Reading side-chain swaps in a minibinder against a YlbF family regulator

The target is a YlbF family regulator from Chloroflexota, possibly just one domain of it. Its site is mostly helical and mixes hydrophobic side chains with charged and polar ones.

Target sequence: MPTTNVTAEISVDDLLSAVAKLDETELARFEVGYEQIWLHRRSVSDPEAMEIVDSHRLSPQQQVRLRELLFKNREDSLTAAEEQELDSYMTTMDQALEDTAAELLRLAASRQQIPQTTP

Starting design, a 94-residue minibinder: SREERRERRKKSLREALPPYEDILEEFKKYLNDDNDDDDSEEISAVAQILTYAMTQNLRTKLDAIETKDDDDDSEDLLRRIFEFFFFLFSFFFN

Co-folded model of the target and the binder:
Amino acid sequence: MPTTNVTAEISVDDLLSAVAKLDETELARFEVGYEQIWLHRRSVSDPEAMEIVDSHRLSPQQQVRLRELLFKNREDSLTAAEEQELDSYMTTMDQALEDTAAELLRLAASRQQIPQTTP
Amino acid sequence: SREERRERRKKSLREALPPYEDILEEFKKYLNDDNDDDDSEEISAVAQILTYAMTQNLRTKLDAIETKDDDDDSEDLLRRIFEFFFFLFSFFFN
Repeated sequence: MPTTNVTAEISVDDLLSAVAKLDETELARFEVGYEQIWLHRRSVSDPEAMEIVDSHRLSPQQQVRLRELLFKNREDSLTAAEEQELDSYMTTMDQALEDTAAELLRLAASRQQIPQTTP
Repeated sequence: SREERRERRKKSLREALPPYEDILEEFKKYLNDDNDDDDSEEISAVAQILTYAMTQNLRTKLDAIETKDDDDDSEDLLRRIFEFFFFLFSFFFN
């Protein structure tokens, strides 16, 4: 009977090999799960802050399109219209980050005792 | 120009770093100091989530630059991005 506590030492290389075999749907699920694990392991389990990030995230369809544009860019196959579309995504992402940061700053300030000075 | 567009994107990536640093410096006001008891842990969580969002943006901008493996300039940009993130982790990950 095998020991009940076989510490199967799975190397990072073994994990990466398994991830490399995932199809696109499975990989997308893995990426979401990894993000959640990462945030938890850093003792970051702040749903209010995470909701702020999620509210500015590109839609799933936009994420798929952006990934396609990035692939075409790497293959040097973007059309001129696709170049403009990729630049527009970059601008959208910059604005989304600014908005996210502003909301996270407000959240941080409200959690500190930043008093309202005058009523 | 394709090369001109790529150089424009490299410049845009480099120019994104100072605003990100300014944002993080603003967060530092809420971490420092005297907060007596604080809950720098809660603020650290917000800062870590922001750093994660910044990382995702920077990775995407780097991907928009890479067209072929010409590692000289890409390696410099990657190193600056990694140095920025090592700084962020040491700053927030106490």

All structures and outcomes here come from computation, and none has been measured in an experiment.

At the start, arginines early in binder helix 1 pair with target D76, E83 and D87. The later part of that helix lies along target L97, A101, L104 and L105. Binder helix 2 shares that hydrophobic strip and reaches target W38, L70 and M93, while helix 3 is peripheral. Each step modifies the current lead, meaning the best design so far, and every swap is in the binder.

Step 1, R9->K with M54->V, gives a predicted loss. In helix 1, R9 hydrogen-bonds to target N73 and forms salt bridges with target E83 and D87, whereas lysine holds no lasting contact. Valine in helix 2 still meets target L97. That suggests arginine's branched, multi-donor tip matters beyond its charge, though neither swap is tested alone.

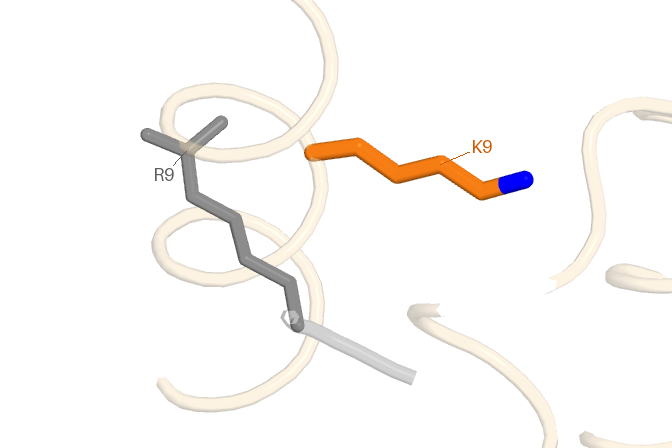
R9->K, with the old side chain gray and the new one orange; target residues, blue in close-ups, are too distant to appear here. Dashes in these pictures mark polar contacts in a single prediction; the discussion ignores those that don't recur across predictions.

Step 2 makes F27->N and M54->E, and the modelled interaction gets weaker. F27 in helix 1 rests against target L104, L105 and A108, which asparagine does not hold. Glutamate puts a charge against hydrophobic target L97, probably a poor match. The pose also shifts, and either swap could be responsible.

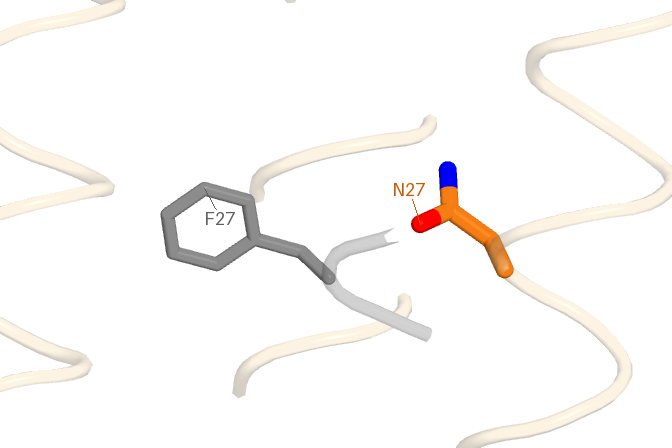
F27->N, with no target residue near enough to draw.

Step 3, A53->R with D63->E, leaves the prediction about level. Both sit in helix 2. Arginine reaches target V53 but comes near the like charge of target R57, so the effects may cancel. Glutamate keeps the contact with target L70 and adds a backbone hydrogen bond to target N73.

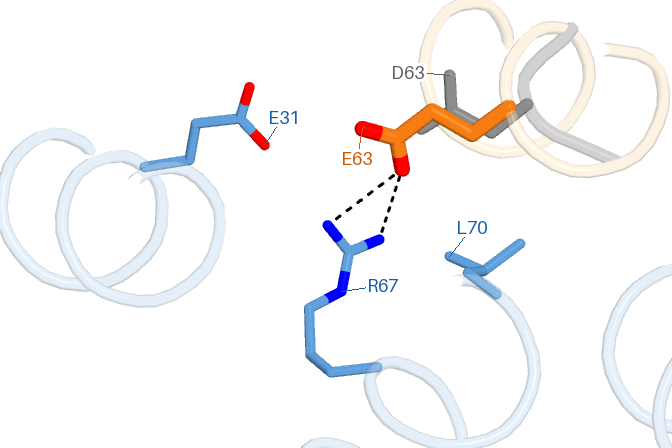
D63->E beside target E31, R67 and L70.

Step 4 combines R2->K, Y52->F, F89->M and F93->H, with little predicted change. Lysine preserves the salt bridge to target D76. Phenylalanine in helix 2 gives up the hydrogen bond to target E35 but lies against target E35, W38 and L39, so the tyrosine hydroxyl looks dispensable. The two helix 3 positions hardly engage the target before or after.

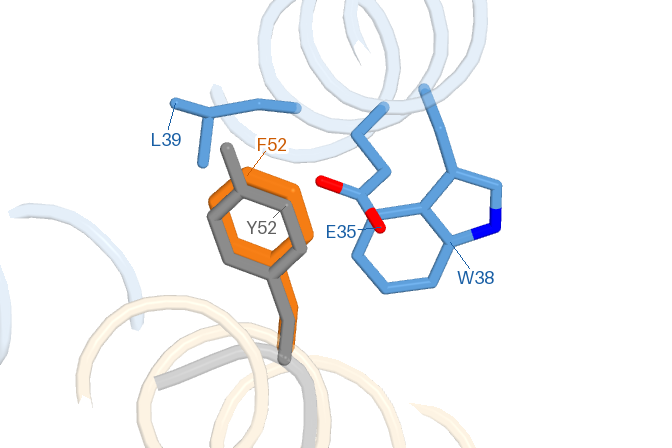
Y52->F with target E35, W38 and L39.

In step 5, Y20->R, F27->V, Q48->E and T60->L weaken the modelled interaction. Helix 2 gains contacts: E48 pairs with target R42, and L60 extends to target L66 and L70. Helix 1, however, loses both rings' contacts with the hydrophobic strip, along with salt bridges from binder R8 and R9. Those losses together appear to outweigh the additions.

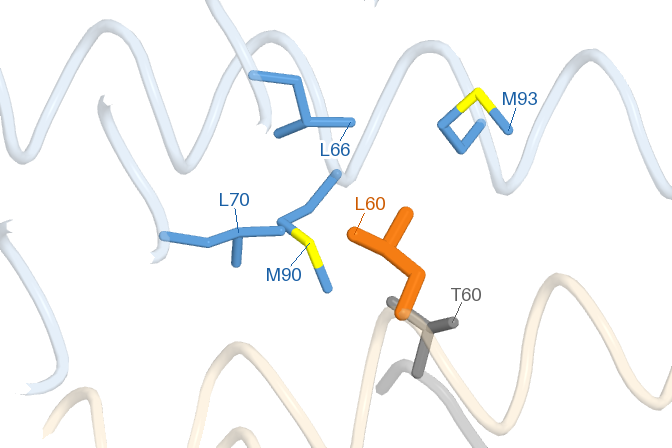
T60->L among target L66, L70, M90 and M93.

Step 6 brings R5->Q, F27->L, M54->E and A64->Q, and a large predicted loss. The swaps remove the charge that pairs with target E83 and again put an acid at the position facing target L97. The binder cannot be placed reliably, so there are no new contacts to interpret.

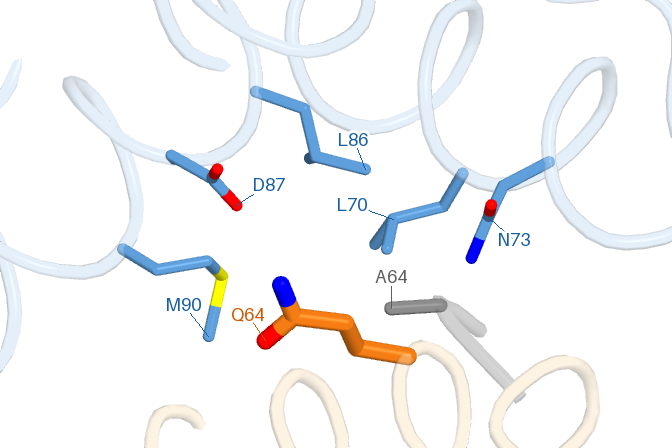
A64->Q with target L70, N73, L86, D87 and M90.

Step 7, made of R2->K, Y52->L, L58->A and N94->P, is a predicted loss. Lysine still pairs with target D76, and binder positions 58 and 94 stay off the interface. Leucine at 52 touches target E35 and L39 but no longer W38, and the pose shifts. The missing aromatic ring is a plausible cause, although it is not isolated.

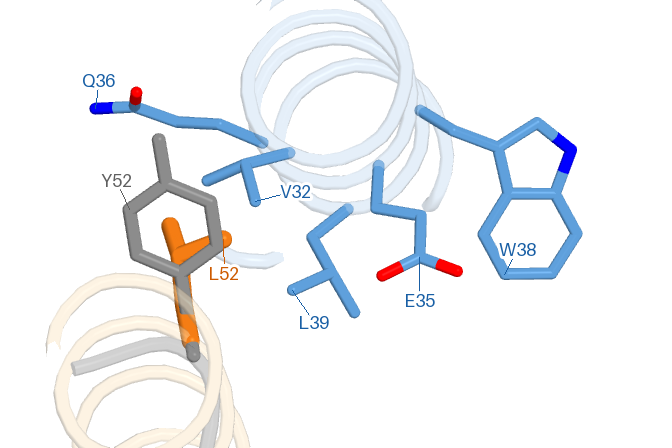
Y52->L near target E35, W38 and L39.

With Q48->H and I49->Q in step 8, the modelled interaction gets much weaker. In helix 2, I49 sits against target A49 and M50. Glutamine meets target V53 instead, while H48 leans on target R42. The binder moves, and its R2 and R5 lose contacts, suggesting that a hydrophobic residue at 49 helps seat the whole design.

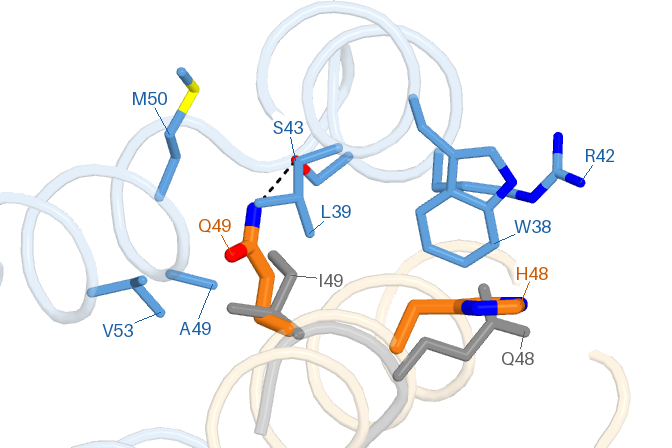
I49->Q and Q48->H with target W38, R42, A49, M50 and V53.

Step 9 combines F27->M, A53->Q, D63->E and T67->V for a predicted gain. Where alanine only grazed target L97, Q53 rests on target V53 and hydrogen-bonds to target E35. E63 forms a salt bridge with target R67, and loop residue V67 has no stable partner. M27 merely brushes target L105, so the phenylalanine contacts are not essential in this combination. No single swap can take the credit, and all four carry forward into the current lead.

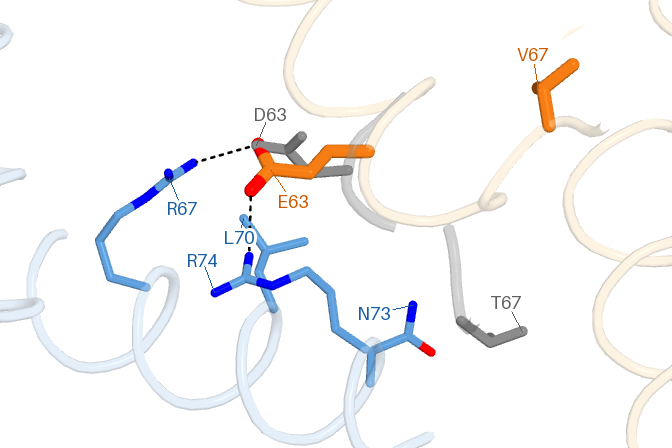
D63->E and T67->V beside target R67, L70, N73 and R74.

Step 10, E42->R with F91->W, makes little predicted difference. Reversing the charge in helix 2 replaces a salt bridge to target R111 with a backbone hydrogen bond, despite the neighbouring like charges. Tryptophan in helix 3 drops a backbone hydrogen bond to target R42. Neither original contact seems decisive.

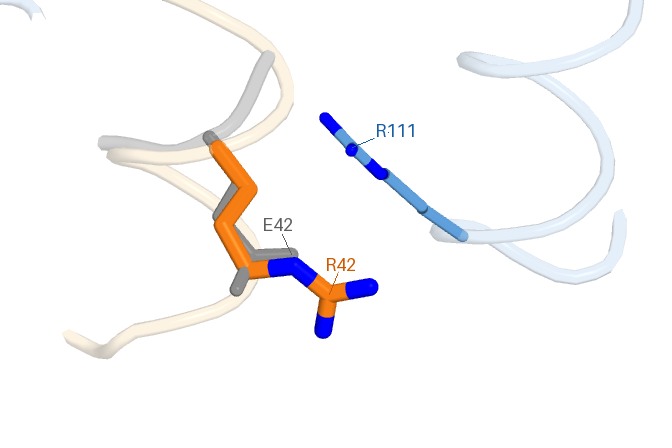
E42->R next to target R111.

Step 11 makes Y30->L and I43->V, and the modelled interaction gets stronger. Y30 in helix 1 covers target L105, A108, A109 and I114, whereas L30 makes a backbone hydrogen bond to target Q112. V43 in helix 2 keeps target Q112 but leaves A108. Elsewhere, binder V46 picks up target A108 and binder P19 meets target E98. Smaller side chains may let the helices settle better. Both swaps join the current lead.

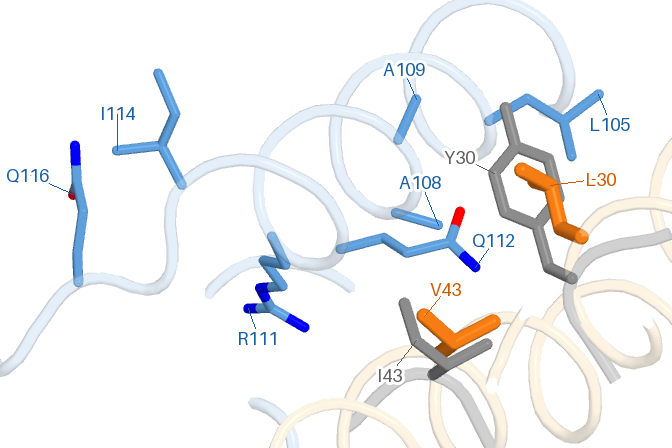
Y30->L and I43->V with target L105, A108, A109, Q112 and I114.

Step 12 introduces Y20->E, V46->P, A64->M and F91->L, with a large predicted loss. Glutamate forfeits the tyrosine's hydrogen bond to target D94 and its contact with target L97, and L91 lets go of target R42. Proline keeps hydrophobic contacts but lacks a backbone NH and may strain helix 2. M64 nestles among target L70, L86, Y89, M90 and M93, yet that does not rescue the set.

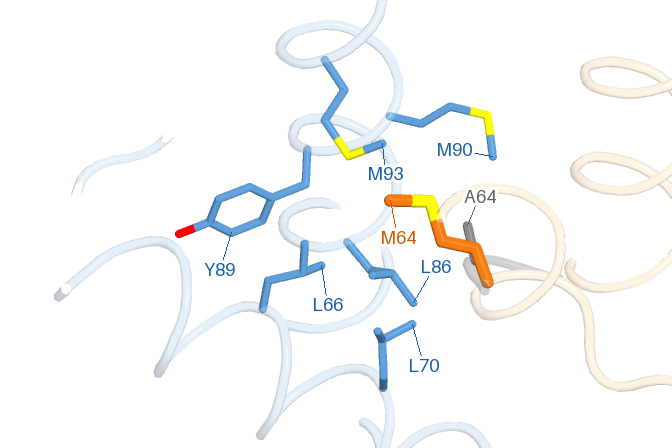
A64->M among target L66, L70, L86, Y89, M90 and M93.

In step 13, R9->N, L50->E, E63->I and F92->D make the modelled interaction far weaker. No dependable pose emerges. Since L50 lay against target A101, L104 and L105, burying a charge there is one likely problem. Removing the R9 salt bridge to target D87 is another.

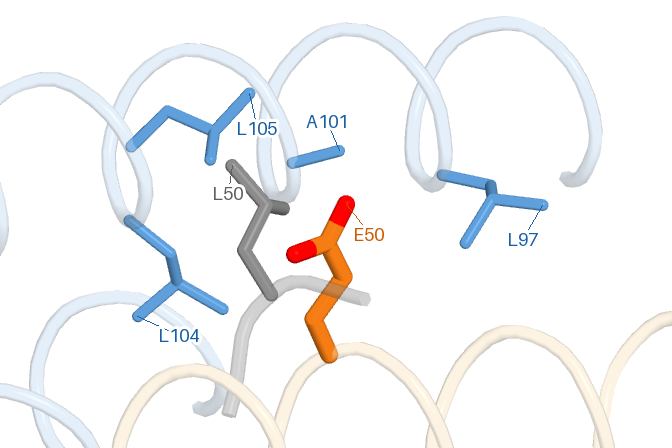
L50->E with target L97, A101, L104 and L105.

Step 14, R2->K with Q53->A, produces a predicted loss. Lysine stays against target D76 but loses arginine's hydrogen bond to the backbone of target R74. Alanine is too short to keep glutamine's contacts with target E35 and V53. As step 4 tolerates the lysine, position 53 is the likelier cause.

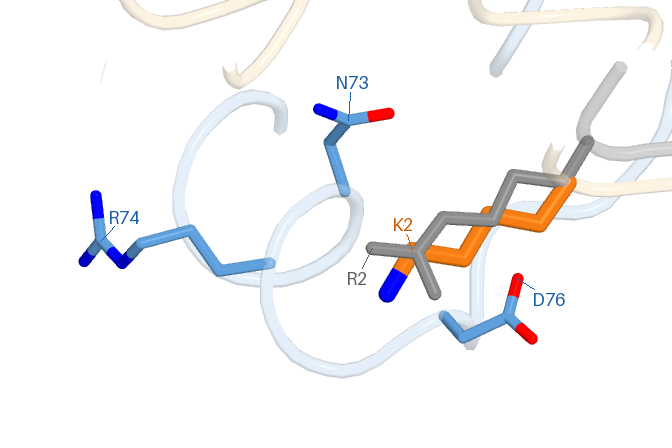
R2->K near target N73, R74 and D76.

The loop swaps D34->T and V67->T in step 15 weaken the modelled interaction. T34 makes fuller contact with target Q112 than aspartate does, and T67 skims target N73 and R74. These local contacts do not explain the result. Farther away, binder N57 moves its hydrogen bond from the backbone of target M93 to target D94, and binder L88 leaves target W38.

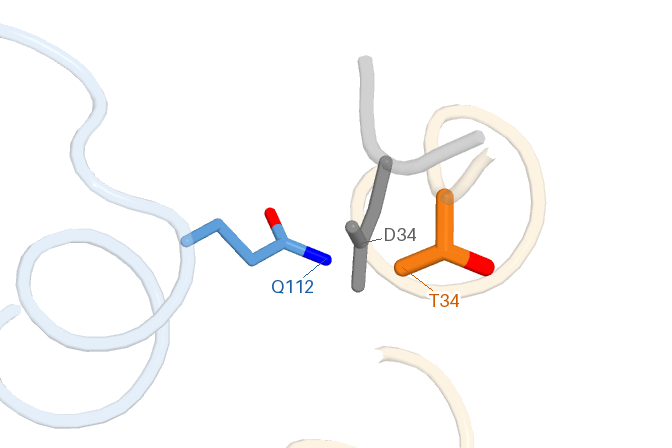
D34->T beside target Q112.

Step 16 pairs R2->K with V46->I, and the prediction holds about steady. Isoleucine retains target L104 and A108 and adds target L107 and R111, while lysine has only a glancing contact with target D76. The swaps may offset each other, or both may matter little.

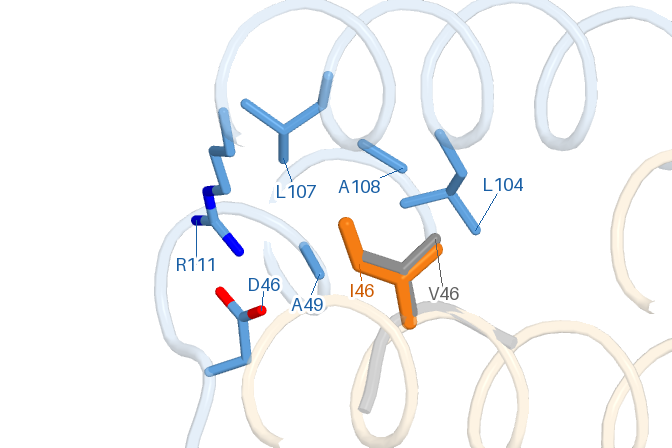
V46->I with target L104, L107, A108 and R111.

After D34->R and Q53->H in step 17, the modelled interaction is essentially unchanged. Binder position 34 stays at the fringe of target Q112 with either charge. Histidine keeps the contact with target V53 without bonding to target E35, which hints that filling this space matters more than that hydrogen bond.

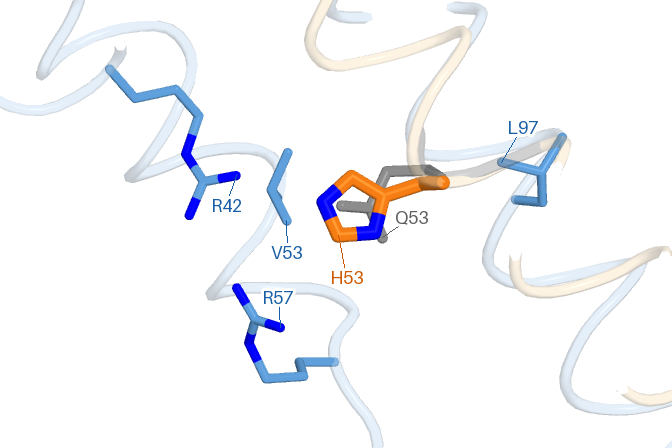
Q53->H with target R42, V53, R57 and L97.

Step 18 puts E42->D, A45->V, Y52->M and Q53->E into helix 2, for a predicted loss. The shorter D42 nearly loses target R111, V45 meets target D46, and M52 keeps target W38 but not E35. E53 trades the hydrogen bond to target E35 for a salt bridge with target R57. Losing the ring at 52, or placing an acid near target E35, could outweigh that new pair.

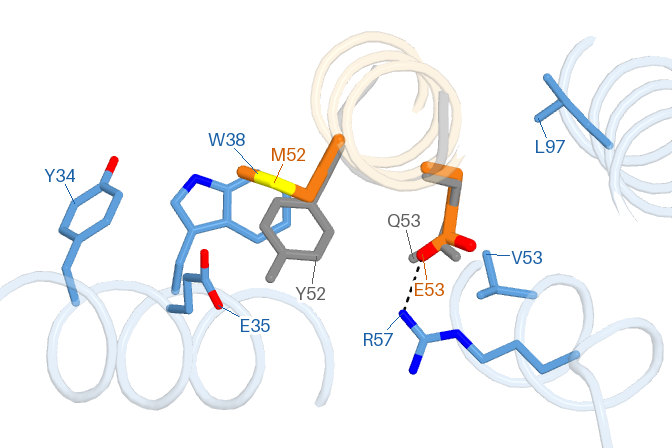
Q53->E and Y52->M with target Y34, E35, W38, V53 and R57.

Step 19 makes R5->M and A45->P, and the modelled interaction gets weaker. R5 forms salt bridges with target D76 and E83, which uncharged methionine cannot replace. Proline gains contact with target D46 but may disturb helix 2. Either could account for the drop.

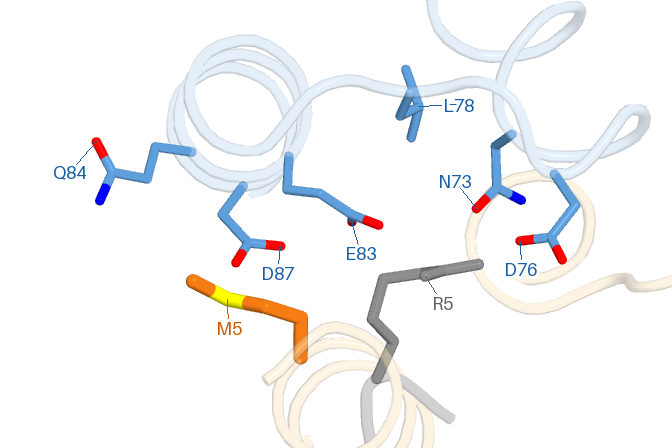
R5->M near target D76, E83, Q84 and D87.

The best design overall is the lead from step 11. It carries F27->M, Y30->L, I43->V, A53->Q, D63->E and T67->V, shows a large predicted gain over the start, and has a confidently modelled interface.

Final sequence: SREERRERRKKSLREALPPYEDILEEMKKLLNDDNDDDDSEEVSAVAQILTYQMTQNLRTKLEAIEVKDDDDDSEDLLRRIFEFFFFLFSFFFN

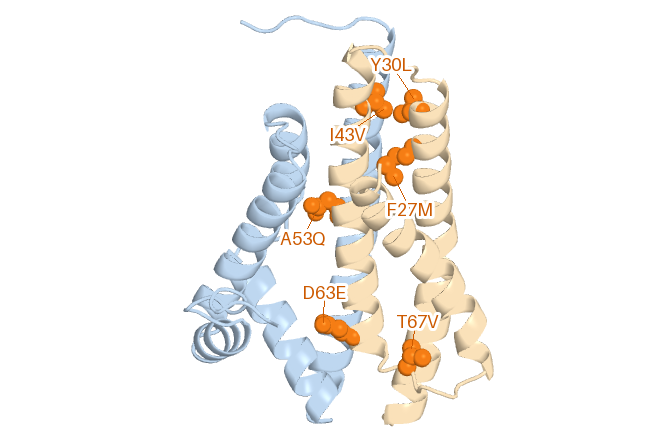
The whole final complex, with the target pale blue, the binder pale orange and side chains that differ from the start as orange spheres.

For this target, the predictions favor arginines at binder positions 5, 8 and 9, facing the acidic patch of target D76, E83 and D87. Along the target's strip from L97 to A108, they favor hydrophobic side chains at binder 23, 46, 50 and 54, plus a tyrosine at 20 that also bonds to target D94. Binder N57 and K61 add polar contacts with target M93 and D94, though neither is varied.

Near target E35, W38, M50 and V53, the preferred pattern is a hydrophobic residue at binder 49, an aromatic ring at 52, and glutamine or histidine at 53. Beside target Q112, the smaller pairing of binder L30 and V43 is favored.

The predictions argue against charges on the hydrophobic strip, a polar residue at binder 49, prolines in helix 2, and replacing binder R5 or R9. These warnings all come from combined swaps, so treat them as tendencies. In several steps, extra contacts at one position fail to make up for disruption elsewhere.